The target was a bacterial PIN domain-containing protein.

Target sequence: MRVFLDANILFSAAKSDGAVRAMLQLLVDRGHDCRADAYVVAEARRNLTAKGPEALDVLNTLLADLQIAAATPAAEQSGDLDWLPEKDRPVLAAAIRLACEVLVTGDRTHFGPGYGQTFGGVTIHSPRSLVEQLLA

Starting minibinder: MKMTKKEQLKKAKKMYEELLKAMKKGDRKKFKKLLSKYIKFLFKNKALEDKEVREEFIYVAFYGIDNYDFDEFYNPDAPDYEELKKKQ

Modelled complex:
């Protein structure tokens, strides 16, 4: 399964040895293709620099297990994106462009209305719903 | 020296019970420490192959004392995942 990771997933997995890091380990251990791009990586780095700089080395270790793409150019962002705030549109657009089957995100405020729905072949999951599916 | 599967499941159950005690007391620091140890134990011993262990893990990791993994990115005004699931 090809899975795109939002910045908050990268942040949480790097900062805490908790549920989100466990989810990422399950994905990698089971041979799933975990993808990110420069856009979400930059956001995760900015938040770790501000809120948990001690975890930056952990982030770098986690990124070694991922496929990291360049950010999606604005001209190449396509799909049903208008329901999202402008700052979140590049995240879903990247998941679509990279042919991911899943976008996993903890952003309930902005992505929450889309949980369980599919946009351009990408199904949006919370960390909980993805782990429930992985362990079913 | 390697634990048997029966011993692994018994220890996983004991760790789960300690997590429930910390959760009931609201002891966030102890819960976080115990959860880290529990996750490491489950993965090292591949204990998530057991259905009961999977259900217990999901409960404490995602339904337990606050989903603290998201606190610093978390929007406190966002709907609960369980509320969104019920609306679908």
């Amino acid at each position: 399964m090809r899975v795109f990771l939002d910045a908050n997933i990268l942040f949480s997995a790097a900062k805490s040895d908790g549920a989100v890091r466990a989810m990422l380990q399950l994905l990698v251990d089971r041979g799933h293709d975990c993808r990110a791009d420069a856009y979400v990586v930059a956001e995760a780095r900015r938040n770790l620099t501000a809120k948990g700089p001690e975890a930056l080395d952990v982030l770098n270790t986690l990124l070694a297990d991922l496929q990291i793409a360049a950010a999606t150019p604005a001209a190449e962002q396509s799909g049903d994106l208008d329901w999202l705030p402008e700052k979140d549109r590049p995240v879903l657009a990247a998941a679509i462009r990279l042919a991911c089957e899943v976008l996993v995100t903890g952003d309930r405020t902005h992505f929450g209305p889309g949980y369980g729905q599919t946009f351009g072949g990408v199904t949006i999951h919370s960390p909980r719903s993805l782990v429930e599916q992985l362990l079913a | 020296m390697k634990m048997t599967k029966k011993e692994q499941l018994k220890k996983a159950k004991k760790m789960y019970e300690e997590l429930l005690k910390a959760m009931k007391k609201g002891d966030r620091k102890k819960f976080k420490k115990l959860l880290s140890k529990y996750i490491k134990f489950l993965f090292k011993n591949k204990a998530l192959e057991d259905k009961e262990v999977r259900e217990e893990f999901i409960y404490v990791a995602f339904y337990g004392i606050d989903n603290y993994d998201f606190d610093e990115f978390y929007n406190p005004d966002a709907p609960d995942y369980e509320e969104l699931k019920k609306k679908q």

Every structure and binding outcome described here was predicted by computation rather than measured.

The first variant changed the binder's alanine 61 to methionine, phenylalanine 73 to threonine and tyrosine 81 to asparagine. Ala61 had grazed the target's Ala19, Phe73 had nestled among its Ala7, Asn8, Phe11, Glu43 and Asn47, and Tyr81 had no regular partner. This binder was predicted to stick less well than the starting design, which remained the incumbent. In a shifted pose, Met61 reached the target's Ala19, Ala22 and Val131, and Asn81 hydrogen-bonded to its Asn47, but Thr73 met only its Lys15. Losing the aromatic ring may have outweighed those gains.

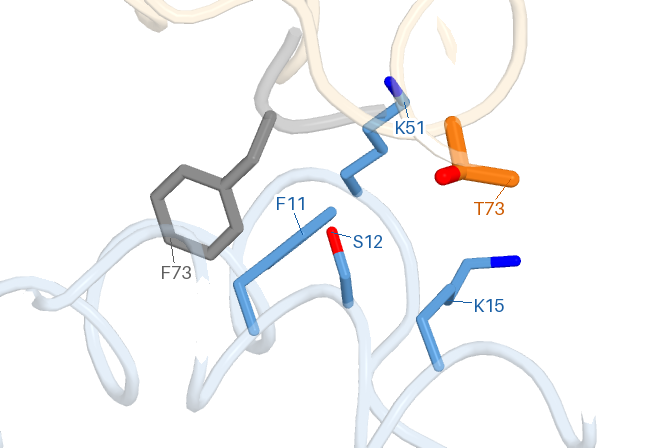
Phenylalanine 73 to threonine, with the old side chain in gray, the new one in orange and the target's Phe11, Ser12, Lys15 and Lys51 in blue. Dashes in these pictures mark polar contacts in a single prediction; the text counts only contacts that most of the models share.

Next came alanine 47 to leucine, at a binder loop position with no lasting target contact. Versus the incumbent, this variant was predicted to be the stronger binder, and it took over. Leu47 also stayed clear of the target, so the contacts offered no explanation.

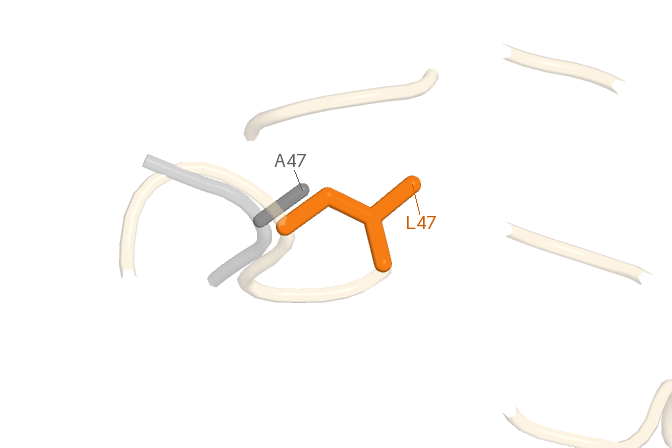
Alanine 47 to leucine, with no target residue near enough to draw.

Aspartate 69 to glycine removed a side chain in the binder's fourth helix that had brushed the target's Ser12, Ser16 and Val20. With it, modelled binding became neither tighter nor weaker, and the incumbent stayed. Gly69 made no regular contact, and the binder moved. Its Glu72 lost a salt bridge to the target's Lys15, while its Tyr74 found the target's Val20 and its Pro76 the target's Phe11, so losses and gains perhaps cancelled.

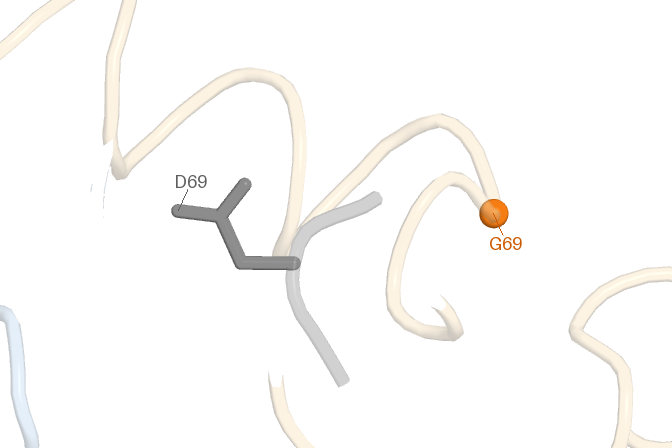
Aspartate 69 to glycine, with no target residue in range.

Serine 36 to lysine was combined with phenylalanine 57 to leucine and phenylalanine 73 to methionine. Ser36 had hydrogen-bonded to the target's Asp17, Phe57 had rested on its Leu135, and Phe73 had occupied the site around its Phe11. The computed result was far weaker binding, with no reliable placement on the target. Lysine might seem a natural partner for aspartate, but here it came with the loss of two rings, and their effects could not be separated.

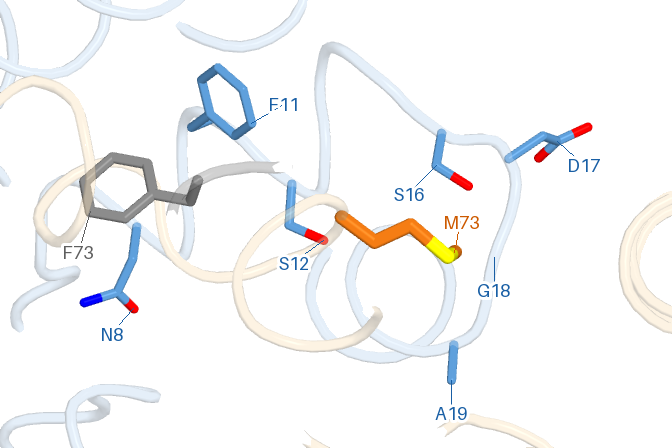
Phenylalanine 73 to methionine, shown with target residues including Asn8, Phe11 and Ser12.

Another variant carried lysine 40 to tyrosine, leucine 48 to glutamine and isoleucine 65 to methionine. Lys40 had formed a salt bridge with the target's Asp17, Leu48 had skimmed its Leu26, and Ile65 had lain against its Ala19, Val20 and Pro127. Under these substitutions, the interface was expected to become much weaker. No dependable complex emerged, possibly because tyrosine could not replace the charge facing the target's Asp17.

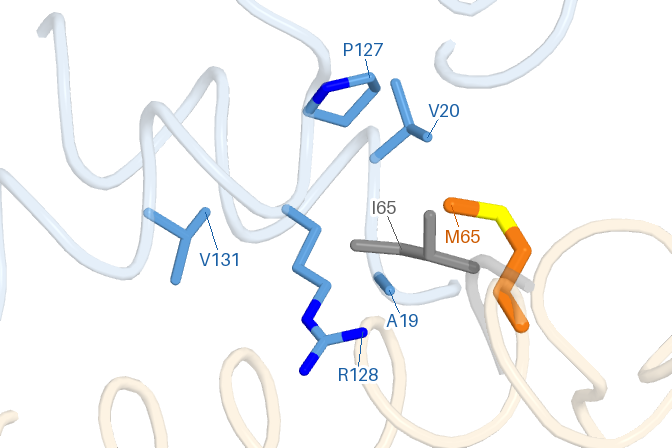
Isoleucine 65 to methionine beside the target's Ala19, Val20 and Pro127.

Serine 36 to histidine then accompanied phenylalanine 43 to methionine and phenylalanine 62 to isoleucine. Besides Ser36's bond to the target's Asp17, this involved Phe43's contact with its Ala22, Gln25 and Leu26, and Phe62's with its Arg128, Val131 and Glu132. This binder was predicted to hold far less well than the incumbent, and its position was uncertain. Both phenylalanines had covered target helices, where greasy character without a broad ring may not have sufficed.

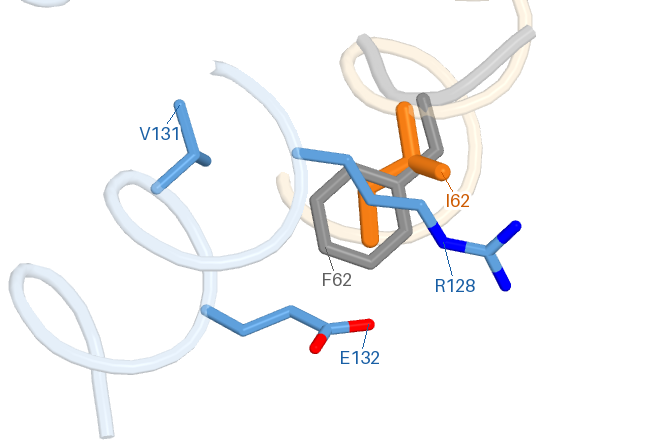
Phenylalanine 62 to isoleucine beside the target's Arg128, Val131 and Glu132.

Phenylalanine 62 to leucine was tried with aspartate 69 to tryptophan and tyrosine 81 to asparagine. Phe62 had sat against the target helix carrying Val131, Asp69 had made only glancing contacts, and Tyr81 none that persisted. Versus the incumbent, this was probably a much weaker binder, with no convincing modelled pose. Leucine may have covered too little surface, or tryptophan may have crowded the target's serines.

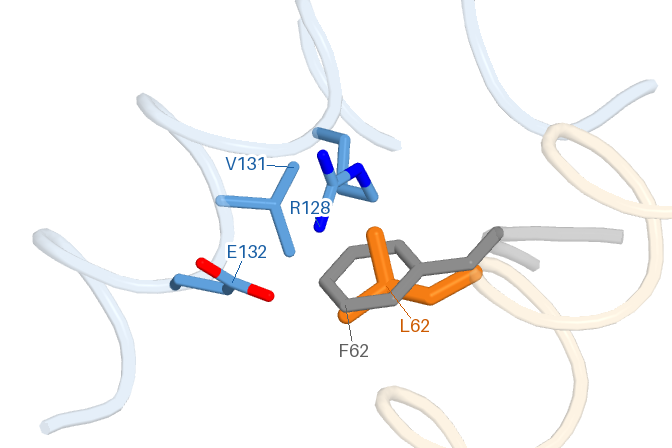
Phenylalanine 62 to leucine beside the target's Arg128, Val131 and Glu132.

Leucine 19 to alanine, isoleucine 65 to alanine and aspartate 80 to threonine followed. Of these binder residues, only Ile65 had consistently touched the target, at Ala19, Val20 and Pro127. Once they were introduced, predicted binding became tighter, and the variant became the incumbent. None of the new side chains engaged the target, but the binder resettled and its Tyr63 met the target's Arg128. A smaller residue in the loop at 65 may have allowed better seating, though no variant isolated that substitution.

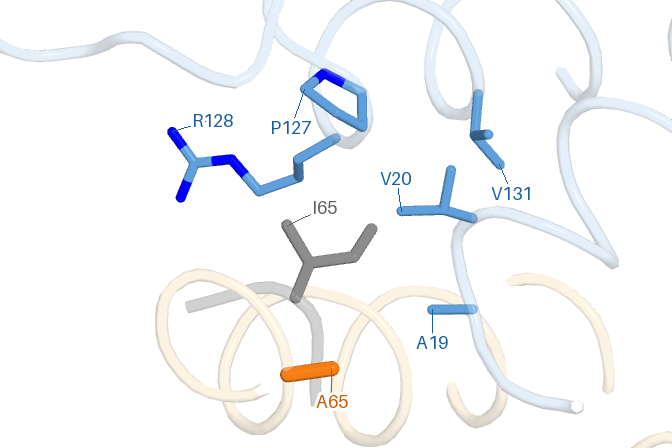
Isoleucine 65 to alanine near the target's Ala19, Val20 and Pro127.

Alanine 65 to lysine then altered the same binder loop position, which now lacked a target partner. The computation gave essentially unaltered binding, and alanine was retained. Although the pose moved, Lys65 found no partner either, suggesting room for a long, charged side chain but no benefit from it.

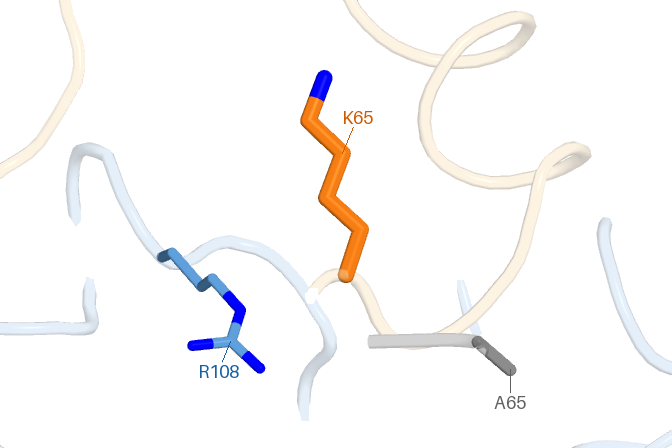
Alanine 65 to lysine, shown with the target's Arg108.

Alanine 61 to leucine enlarged a residue in the binder's third helix that had lightly touched the target's Ala19. The interface was expected to become far weaker. Leu61 pressed on that same alanine, but the binder was displaced: its Tyr63 left the target's Arg128, its Phe73 left the target's Ala7, and its Glu72 lost a backbone hydrogen bond to the target's Lys51. The extra bulk probably acted as a wedge, disturbing contacts well beyond its own.

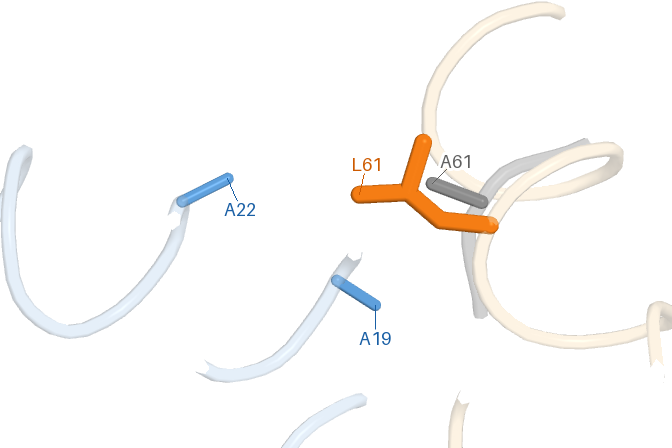
Alanine 61 to leucine facing the target's Ala19 and Ala22.

Methionine 23 to valine, tyrosine 59 to glutamate and aspartate 77 to asparagine all concerned binder residues without regular target contacts. The binder bearing them was predicted to stick better than the incumbent, and replaced it. The new residues also stayed off the target. The binder's Ile58 met the target's Arg128 as Tyr63 left it, and the binder's Arg54 drew near the like-charged Arg30 of the target. These changes did not readily explain the gain.

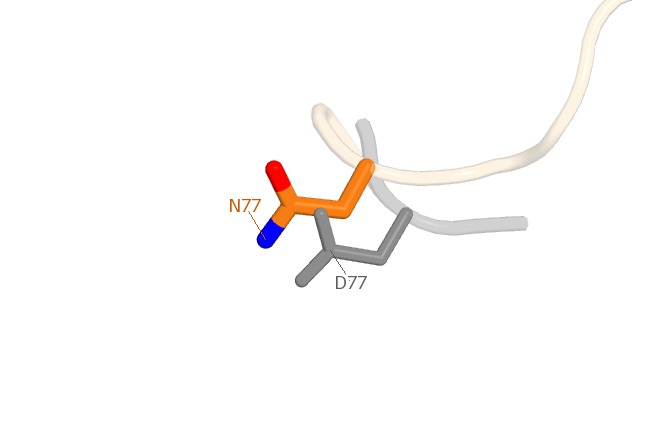
Aspartate 77 to asparagine, with no target residue close enough to show.

Phenylalanine 43 to proline came with phenylalanine 57 to methionine and phenylalanine 62 to tryptophan. Phe43 had covered the target's Ala22, Gln25 and Leu26, Phe57 its Ala22 and Leu135, and Phe62 its Ala19, Pro127, Arg128 and Val131. Against the incumbent, this was predicted to be much the weaker binder. In an altered pose, Trp62 extended to the target's Val20 and Met23, but Pro43 lost contact and Met57 only grazed the target's Leu135. Proline probably also distorted the binder's second helix, so tryptophan could not be judged alone.

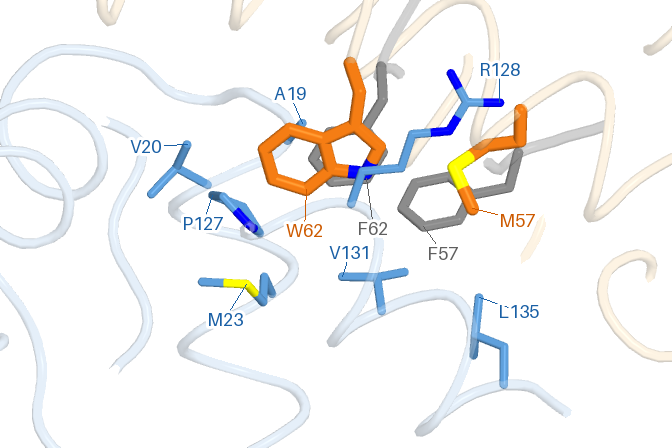
Phenylalanine 62 to tryptophan and phenylalanine 57 to methionine, with the target's Ala19, Val20, Met23, Val131 and Leu135.

Alanine 61 to glycine was joined by phenylalanine 62 to histidine and glutamate 72 to lysine. Ala61 and Phe62 had shared the target's Ala19, while Glu72 had touched its Phe11 and formed a salt bridge with its Lys15. With these in place, modelled binding became far weaker, and no pose could be trusted. Glycine may have loosened the helix, histidine brought polarity to a largely nonpolar patch, and lysine would likely repel the target's Lys15.

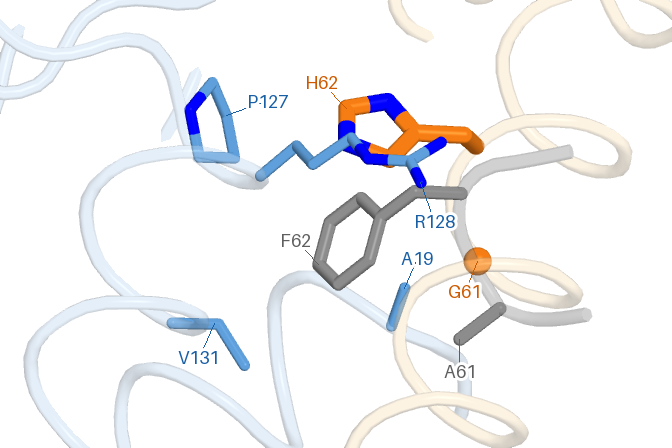
Phenylalanine 62 to histidine and alanine 61 to glycine, with the target's Ala19, Pro127, Arg128 and Val131.

Alanine 61 to proline, phenylalanine 70 to tryptophan and alanine 78 to serine were tested together. Ala61 had rested on the target's Ala19, Phe70 had fitted among its Asn8, Ile9, Ser12, Val20, Gly106 and Pro127, and Ala78 had brushed its Lys51. Computed binding was much weaker, with no settled arrangement of the chains. Proline could have disrupted the third helix, and tryptophan may have overfilled a snug site.

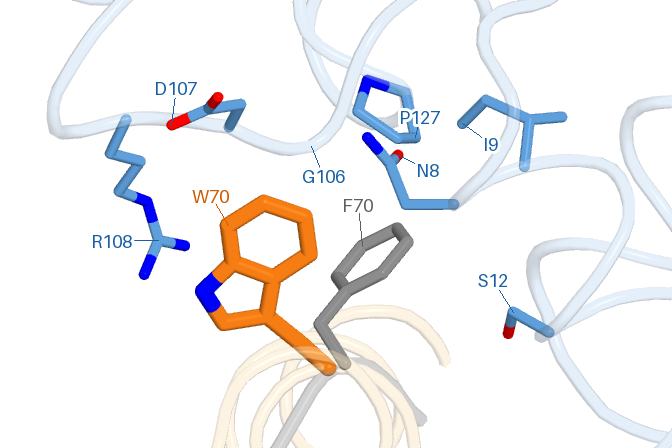
Phenylalanine 70 to tryptophan among the target's Asn8, Ile9, Ser12, Gly106 and Pro127.

Alanine 61 to phenylalanine was combined with phenylalanine 70 to isoleucine and phenylalanine 73 to histidine. Ala61 had faced the target's Ala19, and the two rings had occupied neighbouring sites around its Asn8. The interface was predicted to weaken greatly. The binder moved, and Phe61 spread across the target's Ala19, Met23, Pro127, Arg128 and Val131, but Ile70 lost its hold and His73 merely skimmed the target's Lys51. The added ring apparently could not make up for releasing the fourth helix, and may have helped dislodge it.

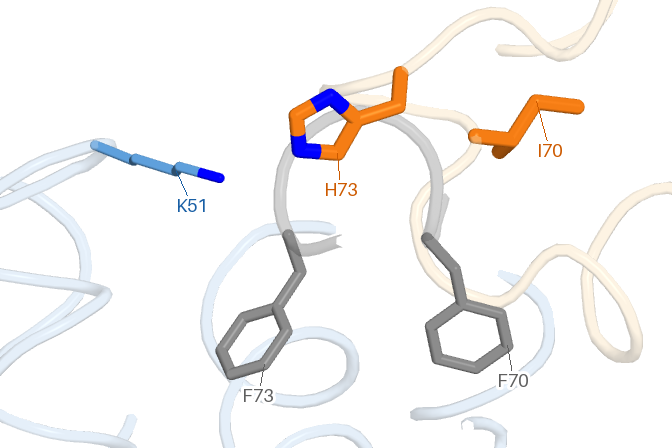
Phenylalanine 73 to histidine and phenylalanine 70 to isoleucine, with the target's Lys51.

Another variant brought phenylalanine 43 to histidine, leucine 48 to glutamine and glutamate 72 to arginine. Phe43 and, more lightly, Leu48 had touched the target's Leu26, and Glu72 had paired with its Lys15. This binder was predicted to stick far less well than the incumbent, and could not be placed with confidence. Polar groups beside a leucine and a positive charge beside a lysine were both plausible causes.

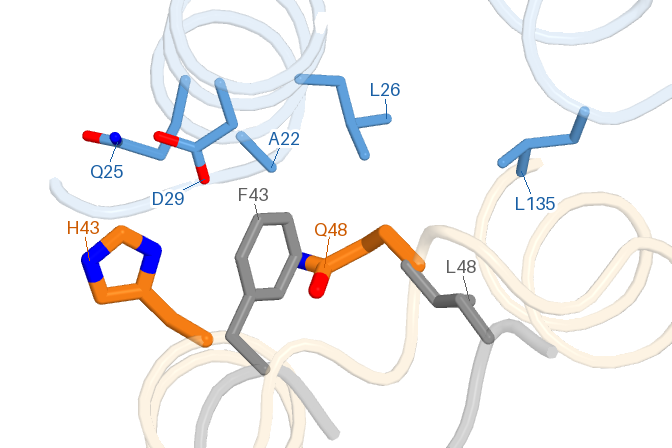
Phenylalanine 43 to histidine and leucine 48 to glutamine, with the target's Ala22, Gln25, Leu26, Asp29 and Leu135.

Phenylalanine 62 to histidine returned with aspartate 66 to glutamate and phenylalanine 73 to tyrosine. Phe62 had covered the patch around the target's Val131, Asp66 had grazed its Arg108, and Phe73 had sat beside its Phe11. Versus the incumbent, this variant was probably a far weaker binder, again without a credible modelled pose. Histidine at 62 was a suspect, as before, though tyrosine's hydroxyl might also have fitted poorly.

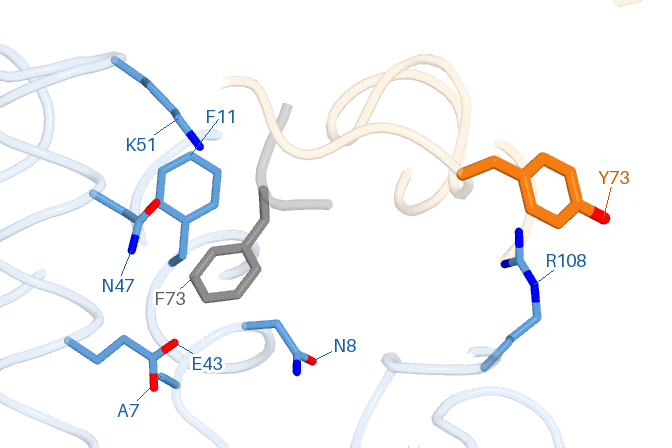
Phenylalanine 73 to tyrosine among the target's Ala7, Asn8, Phe11, Glu43 and Asn47.

The best design overall carried alanine 47 to leucine, leucine 19 to alanine, isoleucine 65 to alanine, aspartate 80 to threonine, methionine 23 to valine, tyrosine 59 to glutamate and aspartate 77 to asparagine. It was predicted to bind far better than the start, with a confidently modelled interface, although none of those new side chains made lasting target contact.

Final sequence: MKMTKKEQLKKAKKMYEEALKAVKKGDRKKFKKLLSKYIKFLFKNKLLEDKEVREEFIEVAFYGADNYDFDEFYNPNAPTYEELKKKQ

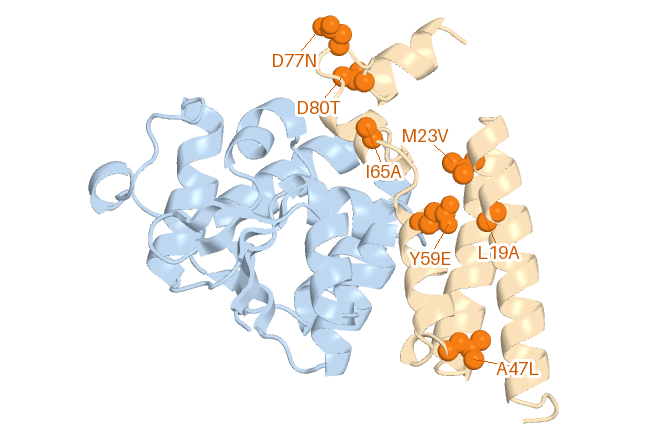
The final complex, with the target in pale blue, the binder in pale orange and the side chains that differ from the start as orange spheres.

For this target, the predictions favored keeping the binder's phenylalanines. Phe43 and Phe57 covered the target's Ala22, Leu26 and Leu135, Phe62 and Ile58 its Arg128 and Val131, Phe70 the site between its Ile9 and Pro127, and Phe73 the site beside its Phe11. Every variant replacing one of these rings fared worse, though always with other substitutions present. Around them, the favored design had Ser36 and a positive Lys40 facing the target's Asp17, a negative Glu72 facing its Lys15, and Tyr74 hydrogen-bonded to its Asn8. Binder position 61 did best as alanine, small and comfortable in a helix, whereas 65 tolerated lysine and 69 glycine. The predictions argued most directly against bulk at 61 and, more tentatively, against proline in the contacting helices, polar replacements for the rings and a positive charge at 72. The predicted gains came from leaving that core intact and changing residues at its edge or beyond it.